# Side-chain replacements in a nanobody modelled against a YlxR family protein

An arginine in a loop of the target, a Streptomyces YlxR family protein, stood out at this site: aromatic, aliphatic and acidic side chains of the starting nanobody all converged on it. All structures and outcomes here were computed, and none was tested experimentally.

Target sequence, possibly a single domain: MSGRTRVQACPERTCIGCRQRSARDDLLRAVVIEGRCVPDPRGTLPGRGAYVHPVPACYELAVRRRAFPRAYRTQGPLDTGELARLIGRAEAQETHQT

Starting nanobody: QVQLVESGGGLVQAGGSLRLSCAASGRTSGIKNTGWFRQAPGKEREFVAVVNLLFDLTDYAHSVKGRFTISRDNAKNTVYLQMNSLKPEDTAVYYCAVSHGLMSDGRWDYWGQGTQVTVSS

Computed backbone of the complex, before any changes:
Amino acid sequence: MSGRTRVQACPERTCIGCRQRSARDDLLRAVVIEGRCVPDPRGTLPGRGAYVHPVPACYELAVRRRAFPRAYRTQGPLDTGELARLIGRAEAQETHQT
Amino acid sequence: QVQLVESGGGLVQAGGSLRLSCAASGRTSGIKNTGWFRQAPGKEREFVAVVNLLFDLTDYAHSVKGRFTISRDNAKNTVYLQMNSLKPEDTAVYYCAVSHGLMSDGRWDYWGQGTQVTVSS
């Protein structure tokens, strides 16, 4: 076992849509601000974060399963439209470049 | 393995402008973020600007907002920092860095060598 190097691994988080664990760096963080689910790709916004793969399938699963209110432990209505728009924009860019 | 080369630094009078370039080469596929950082003598390296290439979002340090603009040319694998209304406080070595992660919160995989910017009063 000589020569083993300890490498600081990227933390893992669970995608709230598909429920698979992924490296945090592959997931989009979002927090709740005044009833809005706000994307936080810089990780600078305070509060409990939820993480989701930035693809429509995972977003739609999270919505269908009511995963956003559960992840934030809130009972009020949540507006996830900002998150949906970013995910749609990212998909359009990948499709256009493919 | 990604190599980053900054260019465009120099000496400029206060109020002047410079445009920095960060040219990326090597295994550049999958880069999600390109950022600019700076370090003045005796100070810690600080964030200046970032472009998230997947979401096409930009952000800036408060101290440079309104004066600096980050932009990109994907055909050349190059990101630019247009610096206007330069102040002596902007004097530093400027570095670019890239990240393969979606988050741009401090995990920067590769760094350039830096280019000196000196703003004289």

Numbering runs sequentially along each chain, without an antibody scheme. The arginine, target R42, lay against binder F47 and V50 and formed a salt bridge with binder D59. CDR2 also reached the target helix bearing L86 and A90, while CDR3 spanned target residues R24 to R29 and P41. Each variant was made from, and compared with, the best design so far, called the working design.

## The CDR loops around target P41 and L27

S104W replaced a CDR3 serine whose backbone was hydrogen-bonded to that of target P41. Predicted affinity was lower. No reliable pose emerged, but an indole may be too bulky where the main chains meet so closely.

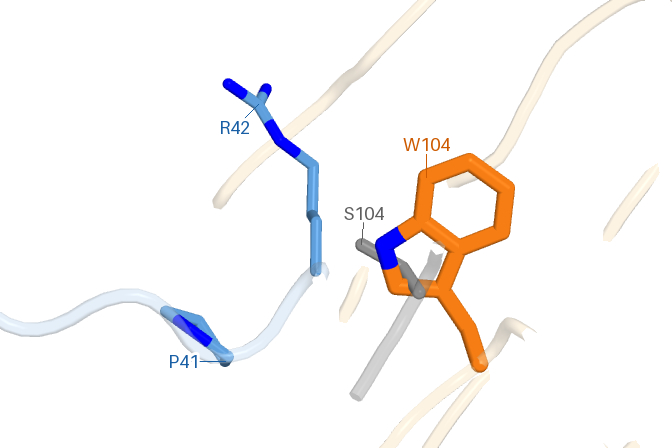
S104W beside target P41 and R42, with the old side chain gray, the new one orange and target residues blue. Dashes in these pictures mark polar contacts in a single prediction; the text follows the consensus of the predictions, so the two can differ.

L102H altered a CDR3 leucine that lay against target D26, L27 and P54 and shared a main-chain hydrogen bond with D25. The modelled interface deteriorated sharply. The binder could not be placed with confidence; a flat, polar imidazole probably suited this largely nonpolar patch poorly.

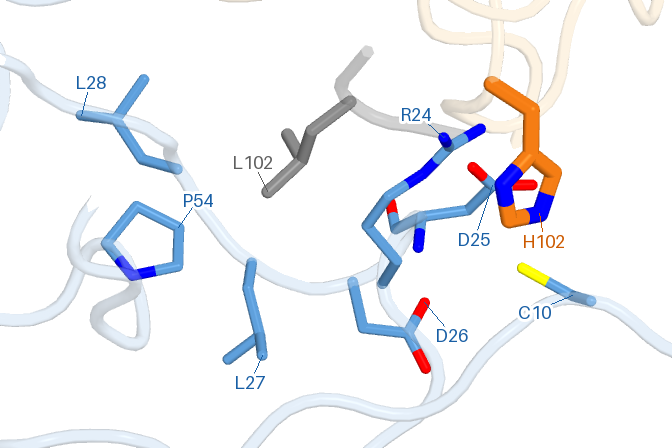
L102H, overlaid on the earlier pose, near target D25, D26, L27 and P54.

In CDR2, L57Y exchanged a leucine resting on target P41 and L86. This variant scored below the working design. Its pose was uncertain, so the contacts offered no explanation.

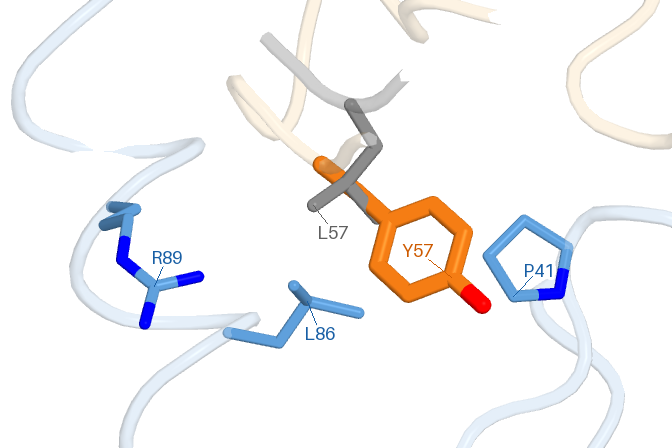
L57Y with target P41, L86 and R89.

L53A shortened a CDR2 leucine that only grazed target Q93. The result was a poorer predicted binder, with no dependable pose. So little contact was at stake that the leucine may instead have supported the loop's shape.

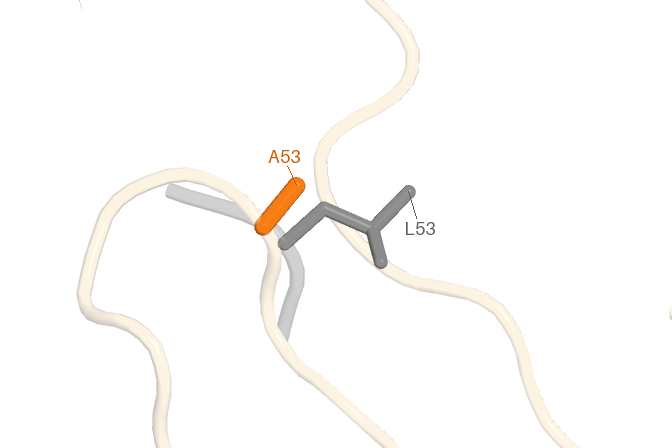
L53A, with no target residue close enough to draw.

L102A trimmed the leucine on target D26, L27 and P54 to a methyl group. A large predicted loss followed, and the pose was unresolved. Together with the histidine result, this suggested that the patch needed both nonpolar character and reach.

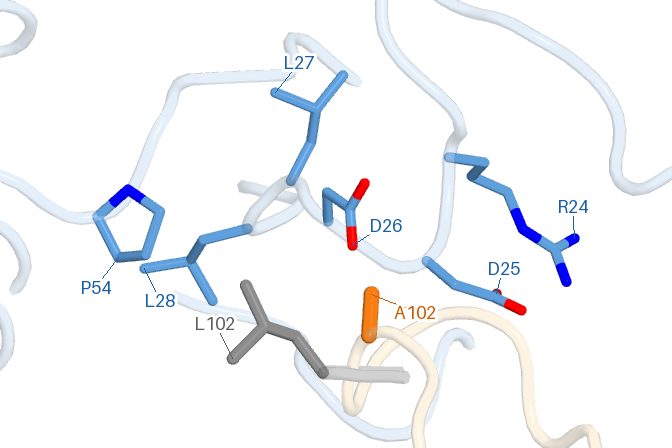
L102A, overlaid on the earlier pose, near target D25, D26, L27 and P54.

L57Y was then paired with L102G, changing the leucine on target P41 and L86 and the one on target D26, L27 and P54. Predicted affinity fell, again without a trustworthy pose. Glycine offers no side chain for packing, though why the pair cost less than L102A alone was unclear.

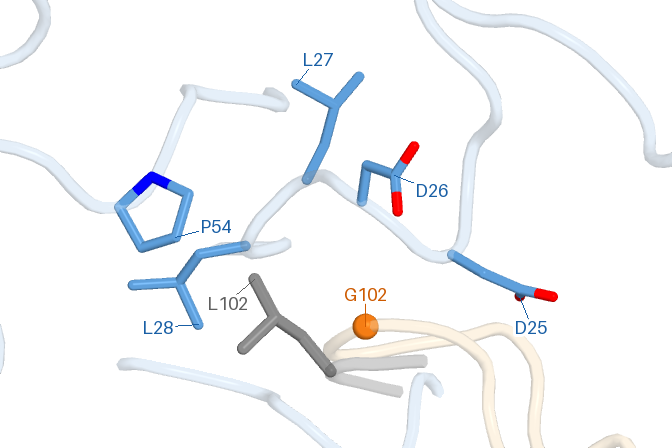
L102G near target D25, D26, L27 and P54.

## CDR2 along the C-terminal helix

D56S replaced an aspartate at the fringe of target R89 and Q93. The variant scored level with the working design and was not retained. Serine hydrogen-bonded to Q93, but such a peripheral bond probably gains little over bonding to water.

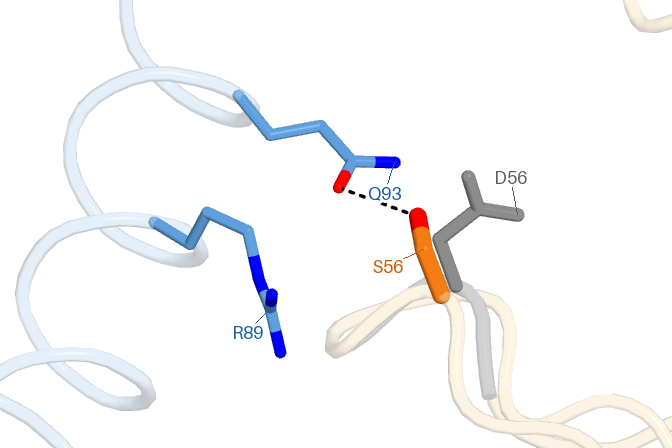
D56S beside target R89 and Q93.

F55L changed a phenylalanine that contacted target L28, P54, L86 and A90, with a backbone hydrogen bond to R89. The modelled interface improved greatly, and this became the working design. Leucine lay against target P41 and L86. In CDR3, M103 gained packing and a main-chain hydrogen bond with target D25, and D105 reached target R42. The smaller, still hydrophobic side chain may have let both loops settle more closely.

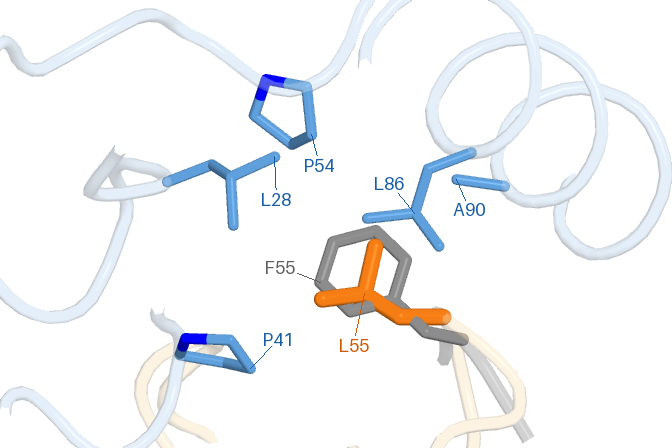
F55L among target L28, P41, P54, L86 and A90.

## The CDR3 flanks and the N-terminal loop

G101W and R107P together replaced two CDR3 residues that, in the new working design, only brushed target D25. Predicted affinity was much higher, and both were carried forward. W101 covered target D25 and D26, and P107 met target R4; binder M103 and S104 added packing on target L27 and P41, respectively. Tryptophan supplies a broad surface, while proline stiffens the loop and here removed a positive charge near an arginine-rich segment. Either or both could have been responsible.

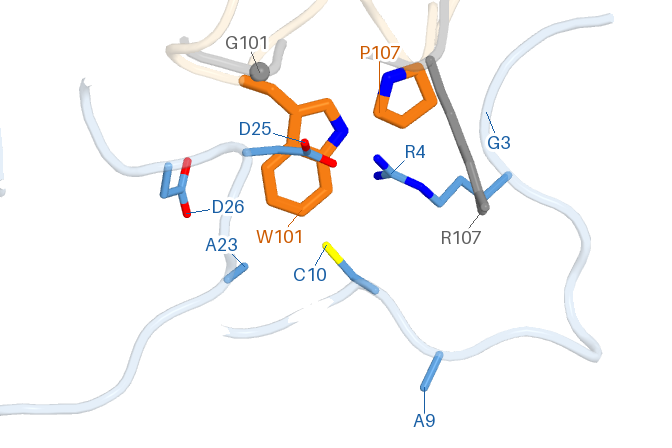
G101W and R107P near target R4, D25 and D26.

P107Y replaced the proline resting on target R4. It scored far below the working design. Tyrosine lay on target T5 and R6 instead, while M103 lost target R24 and L27 and S104 lost its packing on target P41. Proline had probably helped hold the centre of CDR3 in position.

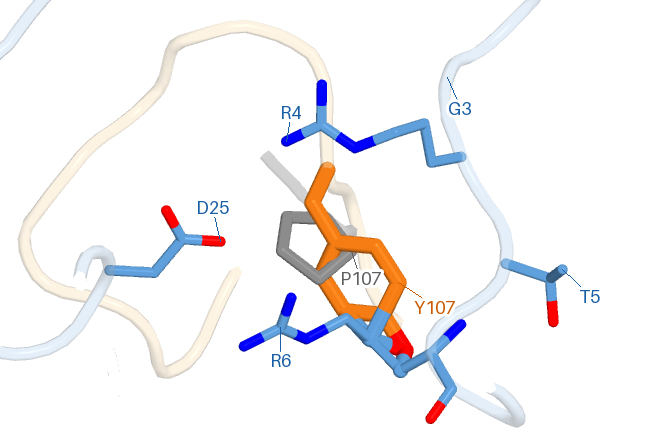
P107Y near target R4, T5, R6 and D25.

## The hydrophobic centre and its edges

L57W enlarged the CDR2 leucine on target P41 and L86. This was a better predicted binder and became the working design. Tryptophan contacted target P41 and R42, W101 gained target R6, and M103 gained target L28. An indole can lie flat against both proline and arginine, which may explain the gain. Tyrosine had scored poorly here, although in an earlier background, so aromaticity alone may not suffice.

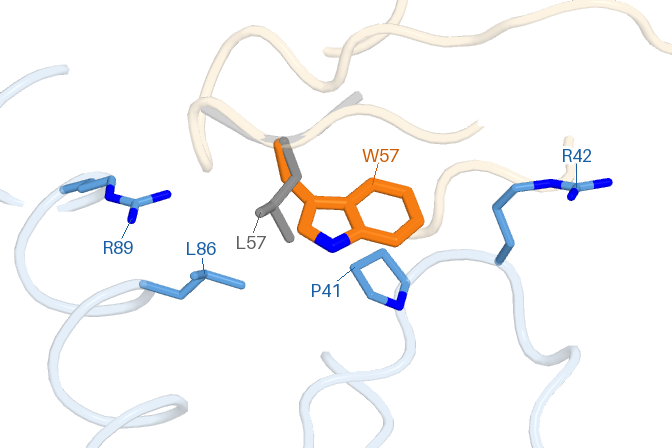
L57W with target P41, R42, L86 and R89.

L55T altered the leucine that by then touched target L28, P41 and L86 and made a backbone hydrogen bond to R89. Predicted affinity dropped steeply, and no convincing pose remained. Threonine was probably too short and polar for a hydrophobic patch that had accepted phenylalanine and preferred leucine.

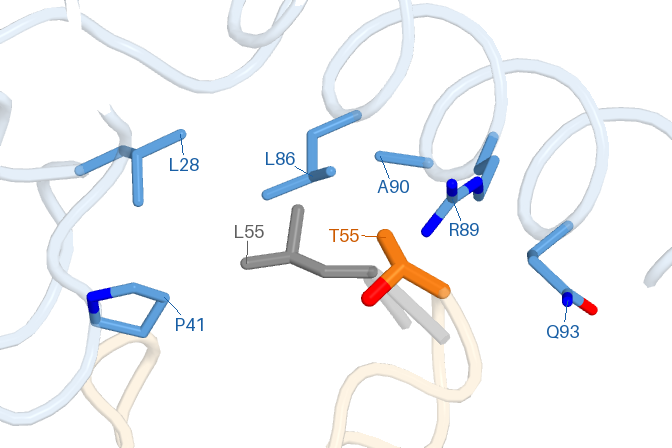
L55T, overlaid on the earlier pose, near target L28, P41, L86 and R89.

L53E and M103Q combined a change at the leucine skimming target Q93 with one at the methionine contacting target R24, D25, L27, L28, R29 and P41. The modelled interface deteriorated markedly. E53 stayed marginal, and binder D56 gained contact with target R89. Q103 kept the main-chain bond to target D25 and hydrogen-bonded to the L27 backbone, but packed only against D25. Lost methionine packing was a plausible cause, although the glutamate's share could not be separated.

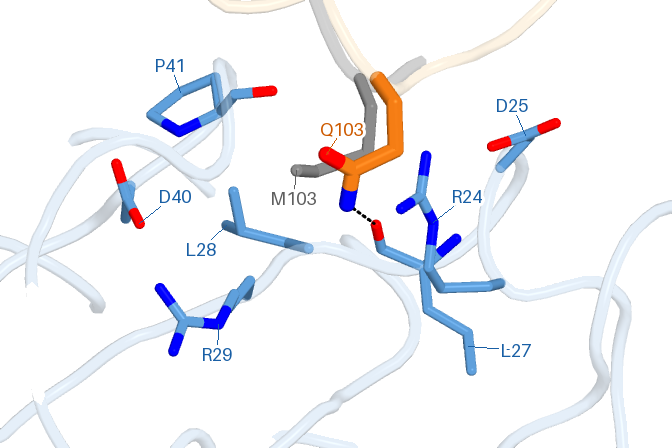
M103Q among target R24, D25, L27, L28, R29 and P41.

## The R42 loop and the outer rim

S104D and D105I changed neighbouring CDR3 residues. The serine touched target P41 and bonded to its backbone; the aspartate formed a salt bridge with target R24, contacted R42 and sat near the like-charged D25. The pair gave a much poorer predicted binder with an uncertain pose. Removing the salt bridge, placing a charge against P41, or both may have contributed.

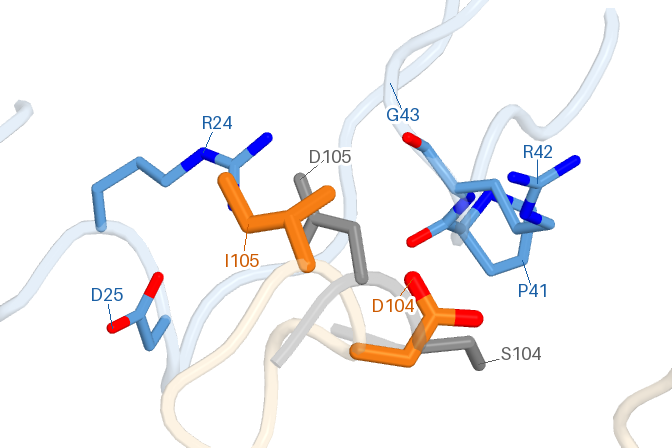
S104D and D105I, overlaid on the earlier pose, near target R24, D25, P41 and R42.

S104K lengthened the same serine beside target P41. The predicted loss was large, and the binder had no well-defined placement. Lysine may have been repelled by target R42, but the losses with tryptophan and the aspartate-containing pair also pointed to limited room.

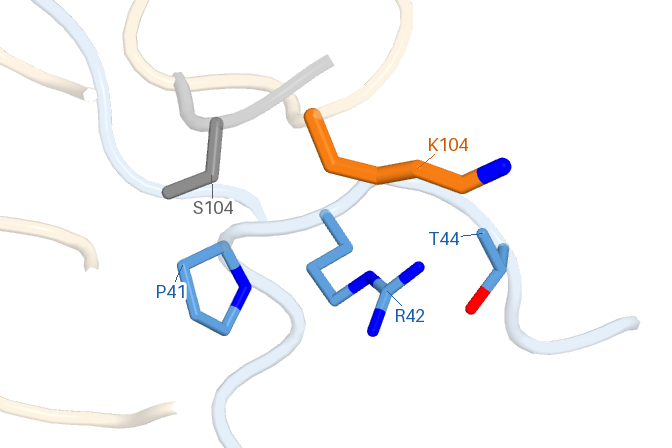
S104K near target P41, R42 and T44.

L54E and G106H replaced a CDR2 leucine on target A90 and E94 and a CDR3 glycine just reaching target D25. The variant scored far below the working design and yielded no credible pose. Glutamate may have been repelled by E94, or histidine may have strained a turn that needed glycine.

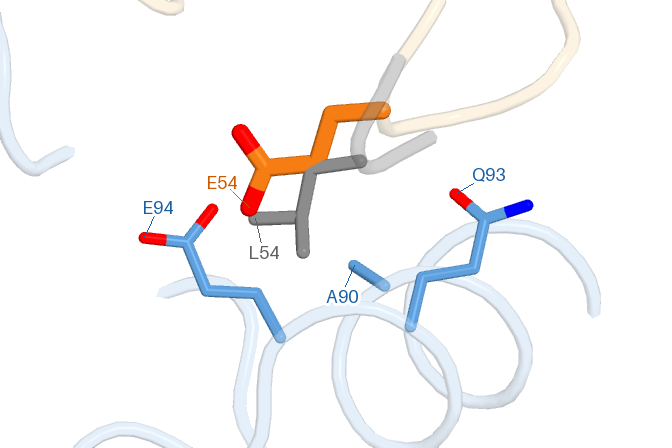
L54E beside target A90, Q93 and E94.

W57E exchanged the tryptophan lying on target P41 and R42. Predicted affinity was much lower, with the pose in doubt. Any attraction between glutamate and R42, already paired with binder D59, apparently failed to make up for the lost nonpolar surface.

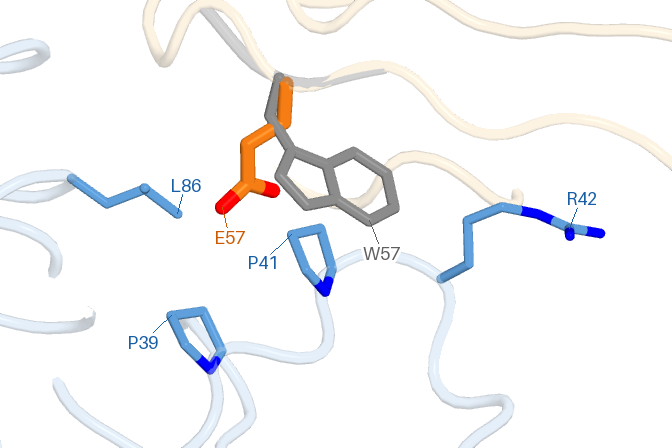
W57E, overlaid on the earlier pose, near target P41, R42 and L86.

## What the target wants from a binder

The best design carried F55L, L57W, G101W and R107P. It was a far better predicted binder than the start, with a confidently modelled interface.

Final sequence: QVQLVESGGGLVQAGGSLRLSCAASGRTSGIKNTGWFRQAPGKEREFVAVVNLLLDWTDYAHSVKGRFTISRDNAKNTVYLQMNSLKPEDTAVYYCAVSHWLMSDGPWDYWGQGTQVTVSS

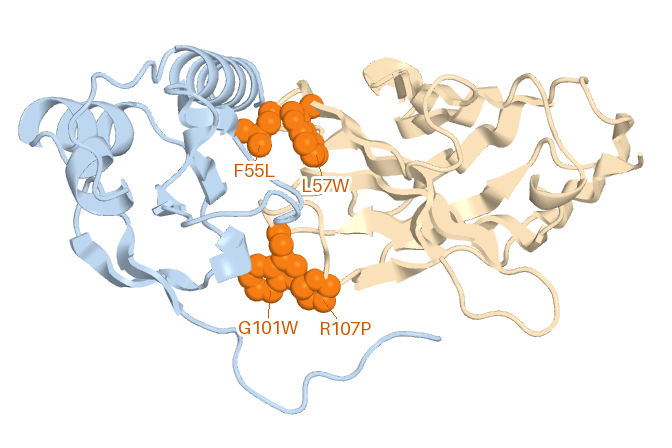
The final complex, with the target pale blue, the binder pale orange and side chains differing from the start as orange spheres.

The predictions favored a hydrophobic centre: binder L55 on target L28, P41 and L86; W57 on target P41 and R42; L102 on target L27 and P54; and probably the flexible M103 between target R24 to R29 and P41. They favored a small residue at binder position 104, where CDR3 bonded to the target backbone, and the pairing of W101 over target D25 and D26 with a rigid P107 near target R4. Binder D59 and D105 supplied salt bridges to target R42 and R24, though neither was tested alone.

They disfavored short or polar side chains at binder positions 55 and 102, glutamate at 57, long or bulky ones at 104, and tyrosine at 107. Even the peripheral binder L53 was better kept, whereas position 56 accepted serine. Overall, despite the site's many arginines, the predictions favored well-fitted nonpolar packing over added charge.